Designing a nanobody against GadX

The site on the transcriptional regulator GadX poses a mixed chemical problem. Its helices and adjoining loop set nonpolar side chains among charged and polar groups, and a binder has to accommodate both kinds in the same small area.

Target sequence: MLEALVSVLDTAARRLAGNVPVDQRLWRLWENVDGDLAHDWTVAELARHACVSSEHLRRLCQRCHQSSPMDHVTELRMRRAGTLLRASSAKLESIAENIGYGSVYSFSVAFRRWSGVPPGAFRQGEARPTVKAPAPE

Starting nanobody: QVQLQESGGGLVQAGGSLRLSCVASGRTFSEYVMVWFRQAPGKERKFVAAIYRTSPIYAESVKGRFTISRDNAKNTVHLQMNSLKPEDTAVYYCHSRDPDSYEDYWGKGTQVTVSS

A model of the two together, with the target as the first chain:
């Protein structure tokens, strides 16, 4: 029991140390993306905003997020959608538009893959086992 | 104690404008979705507008006429209502929900009356 508690505390300390921002350009990039999620982001555009090559951006995202740059954009979009679904009664079409999806259908498919449940169920507080965001379709 | 307090309601002629404010106290709401609802007499409470950080969403009936904004330094959200119509007559409520506990916070409402 004491060994398990020590292990948990050590893991938490290492996580906190590892969560210190290591690249201000990447942090600023995601702040800009979050401010304009509906924009048609591409890896080339993201790299230009971060003032790095596309290959360098891919390596940074793999190191910091264990994901591709575009997978991280999707993560930001889905987190925004989940927040809006639970905090408002905005129509699904309006939420999809706000985060850059061209239809309720494409939004709903992406959201179900990300959250494990359809947007309507998520809005009502249903929580199915979390499913990691799949590779881009 | 968390409280939301609306102000700025009143009587206005059709085509006129009003600016509602909602001040949050007891907690910083900078990362919360702030929502305006309205309720006409004898009707259900309906969504008007929401803002998350700087990103707004509007009900179709108010898009282009209403503008939601926030001032995080003052912990305040605003609803600028232009080109008001008699059907905009309602009690306007400010709302937010704690993203972790799902506790709802409601203001007491402010009356908006639009005369023809």
């Amino acid at each position: 029991m004491l060994e398990a508690l020590v292990s948990v505390l050590d893991t938490a300390a290492r996580r906190l140390a590892g969560n210190v921002p290591v690249d201000q350009r990447l942090w600023r990039l995601w702040e800009n993306v979050d401010g304009d999620l509906a924009h048609d982001w591409t890896v080339a555009e993201l790299a230009r905003h971060a003032c790095v090559s596309s290959e360098h951006l891919r390596r940074l995202c793999q190191r910091c997020h264990q994901s591709s740059p575009m997978d991280h954009v999707t993560e930001l979009r889905m987190r925004r959608a989940g927040t809006l679904l639970r905090a408002s009664s905005a129509k699904l079409e309006s939420i999809a538009e706000n985060i850059g999806y061209g239809s309720v259908y494409s939004f709903s498919v992406a959201f179900r893959r990300w959250s494990g449940v359809p947007p309507g169920a998520f809005r009502q507080g249903e929580a199915r086992p979390t499913v990691k965001a799949p590779a881009p379709e | 104690q968390v409280q939301l307090q609306e102000s700025g309601g009143g009587l206005v002629q059709a085509g006129g404008s009003l600016r509602l404010s909602c001040v949050a106290s007891g907690r910083t709401f900078s990362e919360y979705v702030m929502v305006w609802f309205r309720q006409a007499p004898g009707k259900e409470r309906k969504f008007v507008a929401a803002i998350y950080r700087t990103s707004p969403i509007y009900a179709e009936s108010v898009k282009g006429r209403f503008t939601i904004s926030r001032d995080n330094a003052k912990n305040t959200v605003h609803l600028q209502m232009n080109s008001l119509k008699p059907e905009d007559t309602a009690v306007y409520y400010c709302h937010s929900r704690d993203p972790d506990s799902y506790e709802d916070y409601w203001g007491k409402g402010t009356q908006v009356t639009v005369s023809s």

All structures and binding changes here are computational predictions, not experimental observations. Numbering is sequential along each chain, not an antibody scheme, and residues are the nanobody's unless marked as the target's. Each variant is built from the baseline, the best design so far, and compared with it.

Problem: Should V35Y with I57Y and Y102W be considered a gain-of-binding variant?

Solution: No, it is predicted to lose a great deal of binding. In the baseline, V35 touches target S88, I57 nestles among target L84, S94, I95 and N98, and Y102 hydrogen-bonds to target R86. The variant has no reliable pose. All three side chains grow, so crowding is plausible, but none can be singled out.

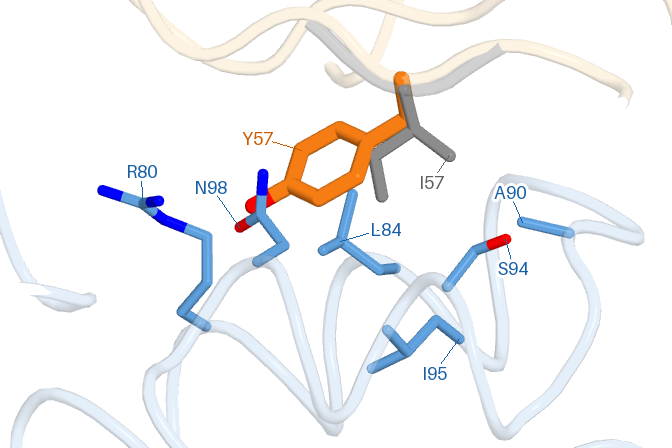
I57Y laid onto the baseline pose near target L84, I95 and N98, with the old side chain gray, the new one orange and target residues blue. These views use one predicted model apiece and draw its polar contacts as dashes; the description keeps to bonds found in a majority of the models.

Problem: Suppose someone swaps in I57V. Is that an upgrade?

Solution: No, a predicted downgrade, with no dependable placement on the target. Valine is one carbon smaller than isoleucine, so this CDR2 residue probably fills less of the nonpolar patch around target L84 and I95.

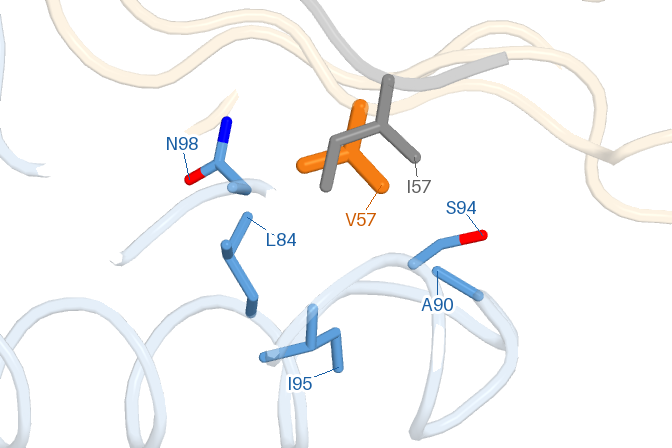
I57V beside target L84, A90 and I95.

Problem: Rank T28A with E31L and D98L against the baseline: which binds more strongly?

Solution: The baseline is expected to. None of the original residues, in CDR1 and CDR3, steadily touches the target, and the variant's pose is uncertain, so contacts do not explain the loss.

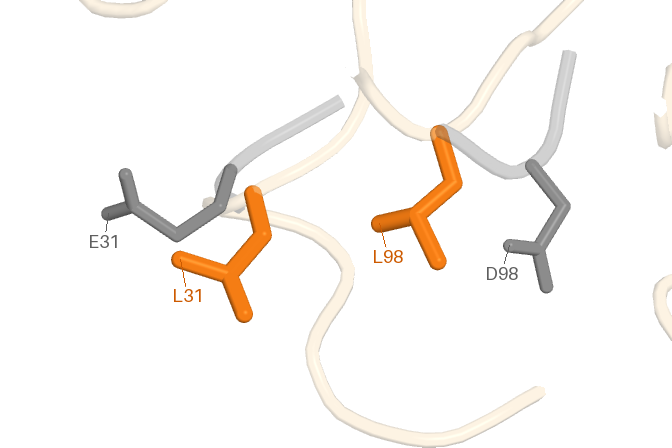
E31L and D98L laid onto the baseline pose, with no target residue close enough to draw.

Problem: Is V33D with R53F better, worse or the same for binding?

Solution: Far worse, by prediction, and no clear pose emerges. V33 originally rests against target T83, L84 and A87, while R53 forms a salt bridge with target D34. Burying a charge at 33 or removing the charge at 53 could each be costly.

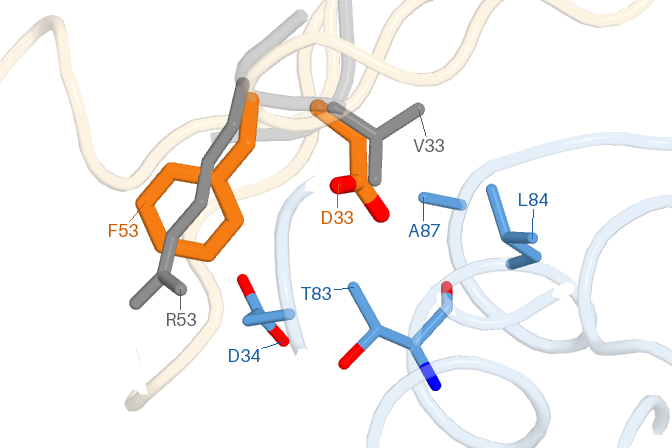
R53F and V33D laid onto the baseline pose near target D34, T83, L84 and A87.

Problem: Does I57T with Y102L strengthen or weaken the complex?

Solution: It greatly weakens the modelled complex, leaving its arrangement unresolved. Threonine brings a hydroxyl to where isoleucine meets target L84 and I95, and leucine cannot make tyrosine's hydrogen bond to target R86. Either may contribute.

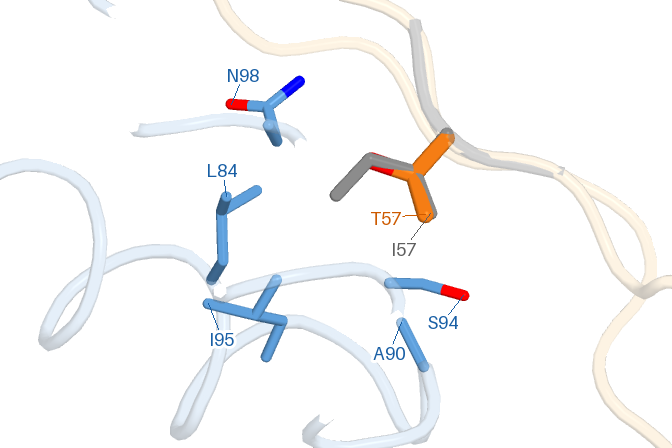
I57T laid onto the baseline pose near target L84, S94 and I95.

Problem: If the variant with P56I and I57L were made, would it lose grip?

Solution: No, its predicted grip tightens greatly, and it becomes the baseline. Residue 56 keeps its backbone hydrogen bond to target N98, and L57 adds target A90 to isoleucine's contacts. The pose shifts, bringing T54 against target G35 and R53 against target R80, despite the two arginines' like charges. Replacing rigid proline may let CDR2 settle differently, though neither mutation is tested alone.

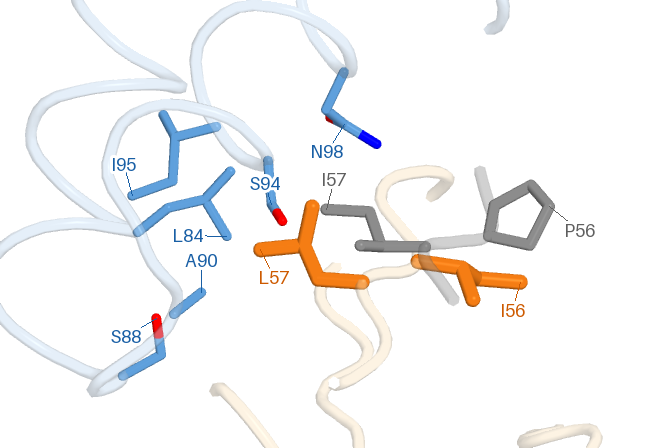
I57L and P56I beside target L84, A90 and N98.

Problem: Does L57F count as a gain-of-binding mutation?

Solution: Yes, it gains computed binding and is carried forward. Phenylalanine meets the same target residues as leucine (L84, A90, S94, I95 and N98), while framework F47 loses target A90. The broader ring may cover the patch more fully.

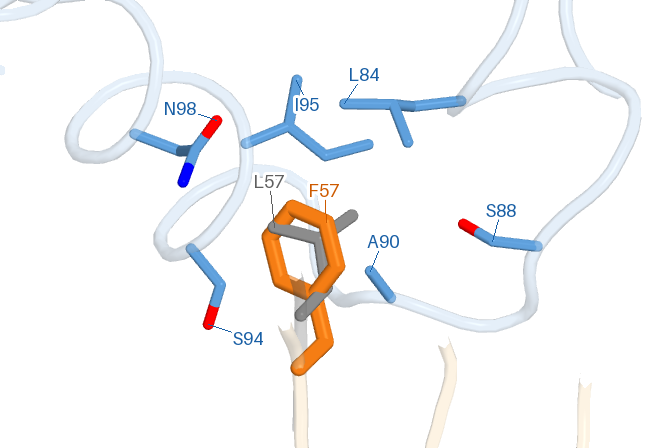
L57F among target L84, A90, S94, I95 and N98.

Problem: Would swapping in F57I, D98L and Y102D be an upgrade?

Solution: No, the prediction is a downgrade. Residue 102 trades its hydrogen bond and packing with target R86 for a salt bridge to target R128. The pose moves, R97 loses its hydrogen bond to the backbone of target R86, and residue 57 loses target S94. Residue 98 still makes no steady contact. The new salt bridge apparently fails to repay the losses.

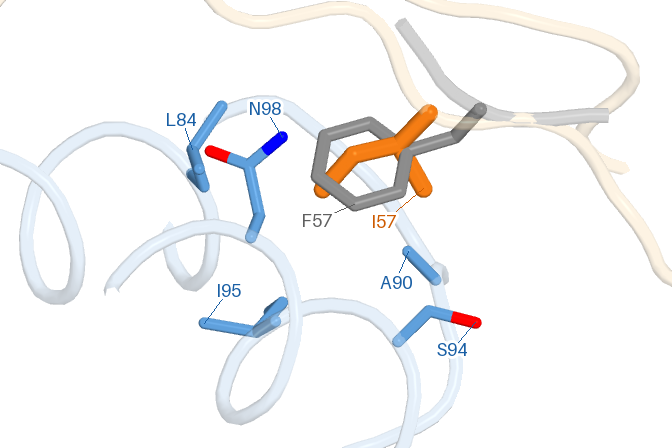
F57I beside target L84, S94 and I95.

Problem: Rank F57I alone against the baseline: which binds more strongly?

Solution: Neither; they look equivalent in the model, so F57 stays. Isoleucine reaches the same target residues. Y52 loses target L84, but V35, F37 and F47 gain target S88, S89 and A90 respectively, which seems an even trade. This points to the CDR3 mutations as the cause of the previous loss.

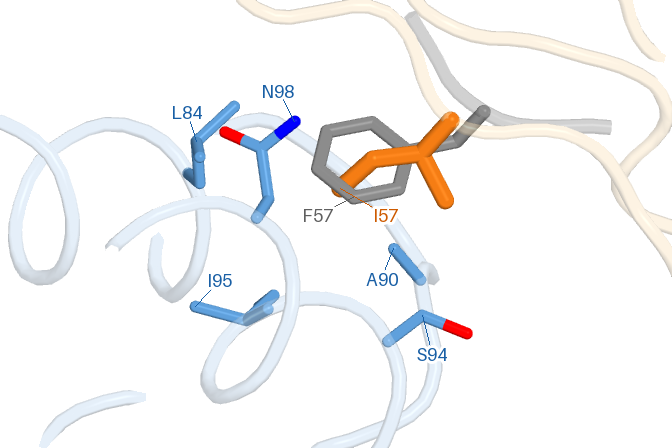
F57I among target L84, A90, I95 and N98.

Problem: Is Y52L better, worse or the same as the baseline?

Solution: Its computed binding is far worse. Y52 lies across target R80, T83 and L84, and with leucine there the nanobody finds no convincing pose. A flat aromatic ring probably offers reach, and a surface suited to arginine, that leucine lacks.

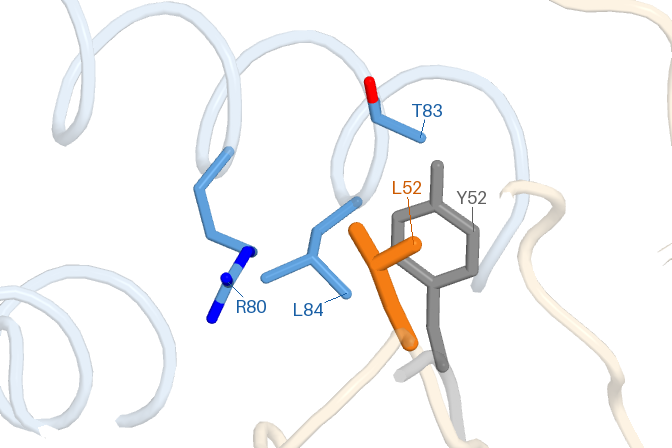
Y52L beside target R80, T83 and L84.

Problem: Do Y32D and Y102D together strengthen or weaken the complex?

Solution: They are predicted to weaken it sharply, and the new contacts cannot be assigned. Y32 has no steady partner on the target, whereas Y102 leans on target R86 and hydrogen-bonds to it. That makes Y102D the likelier culprit.

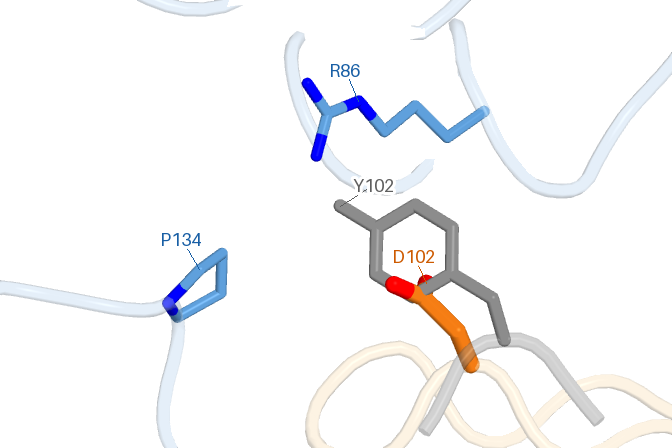
Y102D laid onto the baseline pose near target R86 and P134.

Problem: Would a variant with Y32D and F57I lose grip?

Solution: No, its modelled grip tightens, and both mutations enter the baseline. The contacts change just as they do with F57I alone, which is neutral, so the gain appears to come from Y32D. Residue 32 makes no steady target contact before or after, leaving the reason unexplained.

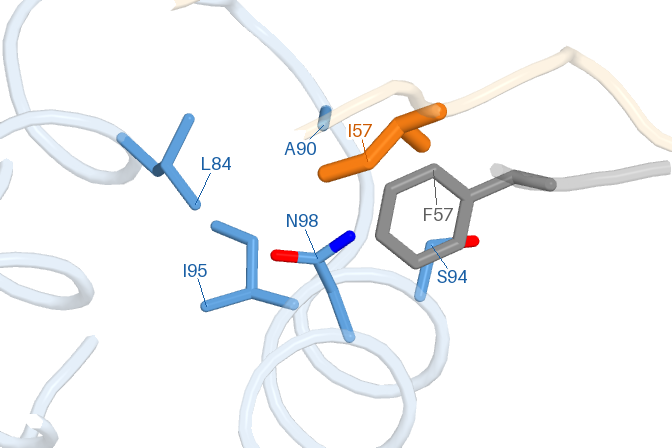
F57I next to target L84, A90 and I95.

Problem: Should I57L with D104E be considered a gain-of-binding variant?

Solution: No, it loses predicted binding. Leucine keeps isoleucine's partners, but residue 104 gives up a glancing contact with target K132. V33 and V35 leave target S88 and F37 leaves target S89, although F47 gains target S88. Poorer packing along this target loop may be the cost, from either mutation.

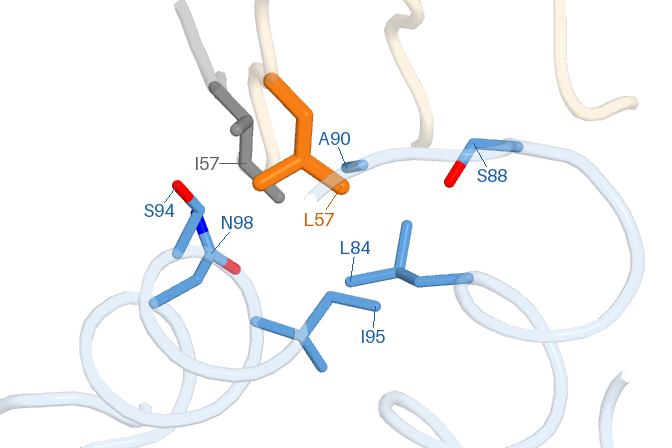
I57L beside target L84, S88 and I95.

Problem: Suppose V33P is swapped in. Is that an upgrade?

Solution: No, a computed downgrade. This CDR1 residue keeps target A87 but exchanges target S88 for target T83. F47 picks up target S88, yet V35 and F37 come off that loop, and K63 loses a salt bridge to target E97. Proline's constrained backbone may disturb the fit beyond its own position.

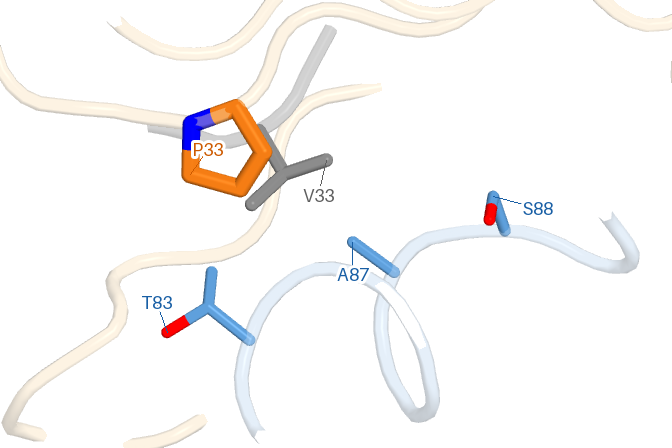
V33P beside target T83, A87 and S88.

Problem: Which binds more strongly, V33L with S55N or the baseline?

Solution: The baseline, by a wide predicted margin. V33 fits against target A87 and S88, while S55 hydrogen-bonds to target R80 and N98 and touches target L84. The variant has no settled pose, perhaps because one or both larger side chains lack room.

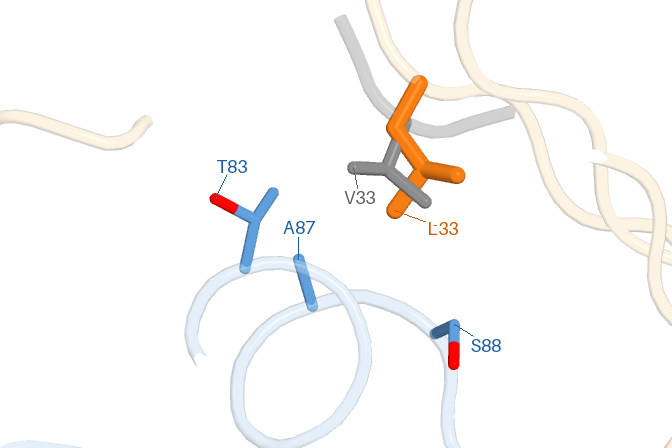
V33L laid onto the baseline pose near target T83, A87 and S88.

Problem: Is the variant with V35Q, I57F and D104Q better, worse or the same?

Solution: Better in predicted binding, and all three mutations are kept. Where valine only touches target S88, Q35 also hydrogen-bonds to the backbone of target A87 and S89. F57 keeps isoleucine's partners, and residue 104 stops grazing target K132. Y52 regains target L84, while F47 loses target A90, and T54 and I56 lose hydrogen bonds to target D34 and N98 respectively. An amide pairing with exposed loop backbone is a plausible source of the gain, though it is not isolated.

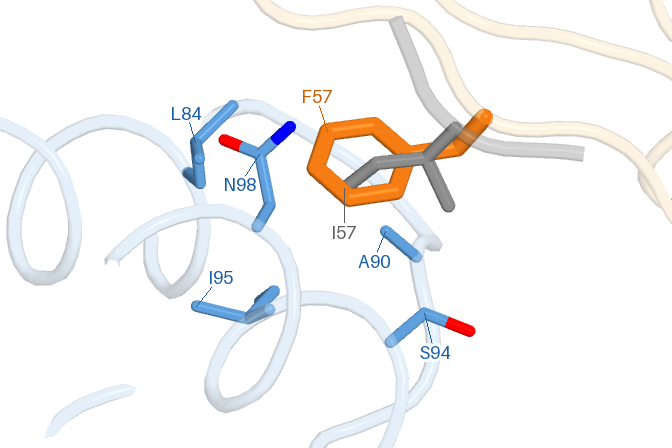
I57F among target L84, A90, I95 and N98.

Problem: Does V33L with F57Y strengthen or weaken the complex?

Solution: It weakens the computed complex severely, and no trustworthy pose remains. Leucine may crowd target A87 and S88, where valine fits, and tyrosine may push a hydroxyl into phenylalanine's place by target L84 and I95. Their effects cannot be separated.

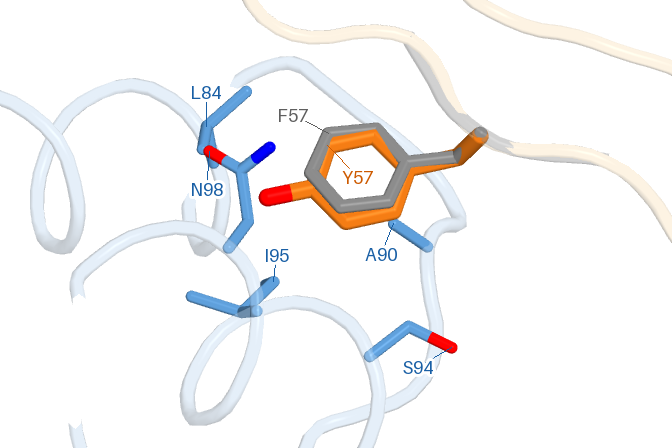
F57Y laid onto the baseline pose near target L84, I95 and N98.

Problem: If Q35V and F57I were made together, would the nanobody lose grip?

Solution: Yes, its grip is expected to loosen greatly. Isoleucine keeps phenylalanine's partners, but V35 cannot make glutamine's hydrogen bonds and only brushes target A87. The pose shifts, and V33, F37 and Y52 lose contacts while F47 and T54 gain some. Since F57I alone is neutral in an earlier baseline, losing Q35 is the likelier cause.

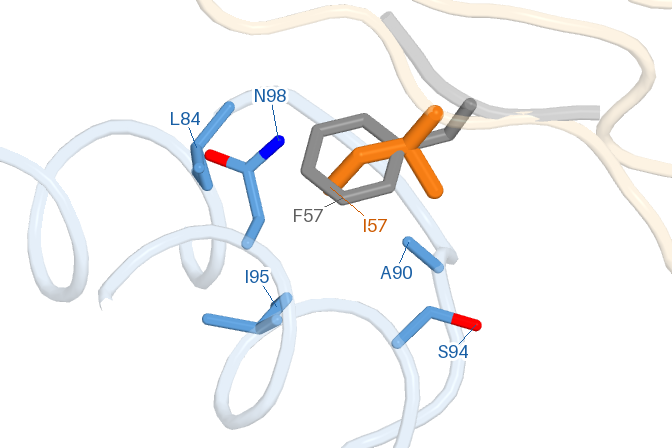
F57I beside target L84, A90, S94 and I95.

The best design overall carries Y32D, V35Q, P56I, I57F and D104Q, and is predicted to bind far better than the start, with a confidently modelled interface.

Final sequence: QVQLQESGGGLVQAGGSLRLSCVASGRTFSEDVMQWFRQAPGKERKFVAAIYRTSIFYAESVKGRFTISRDNAKNTVHLQMNSLKPEDTAVYYCHSRDPDSYEQYWGKGTQVTVSS

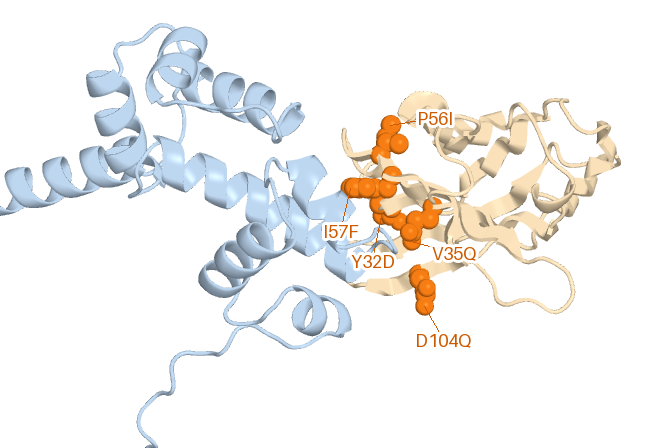
The whole final complex, with the target pale blue, the nanobody pale orange and side chains that differ from the start as orange spheres.

For this target, the predictions favor a sizeable nonpolar side chain at 57, phenylalanine or isoleucine, over target L84 and I95, and tyrosine at 52 across target R80, T83 and L84. Along target A87 to S89, they favor compact valine at 33 and a glutamine at 35 that can bond to backbone. The best models also keep R53 paired with target D34, S55 with target R80 and N98, and Y102 with target R86, though these are changed only alongside other mutations. I56 belongs to the largest predicted gain, and D32 appears to help without steady contact.

The predictions argue against valine at 57, leucine at 52 and proline at 33. With less certainty, because the evidence comes from combined mutations, they also disfavor hydroxyl-bearing side chains at 57, extra bulk or charge at 33, and replacing the tyrosine at 102.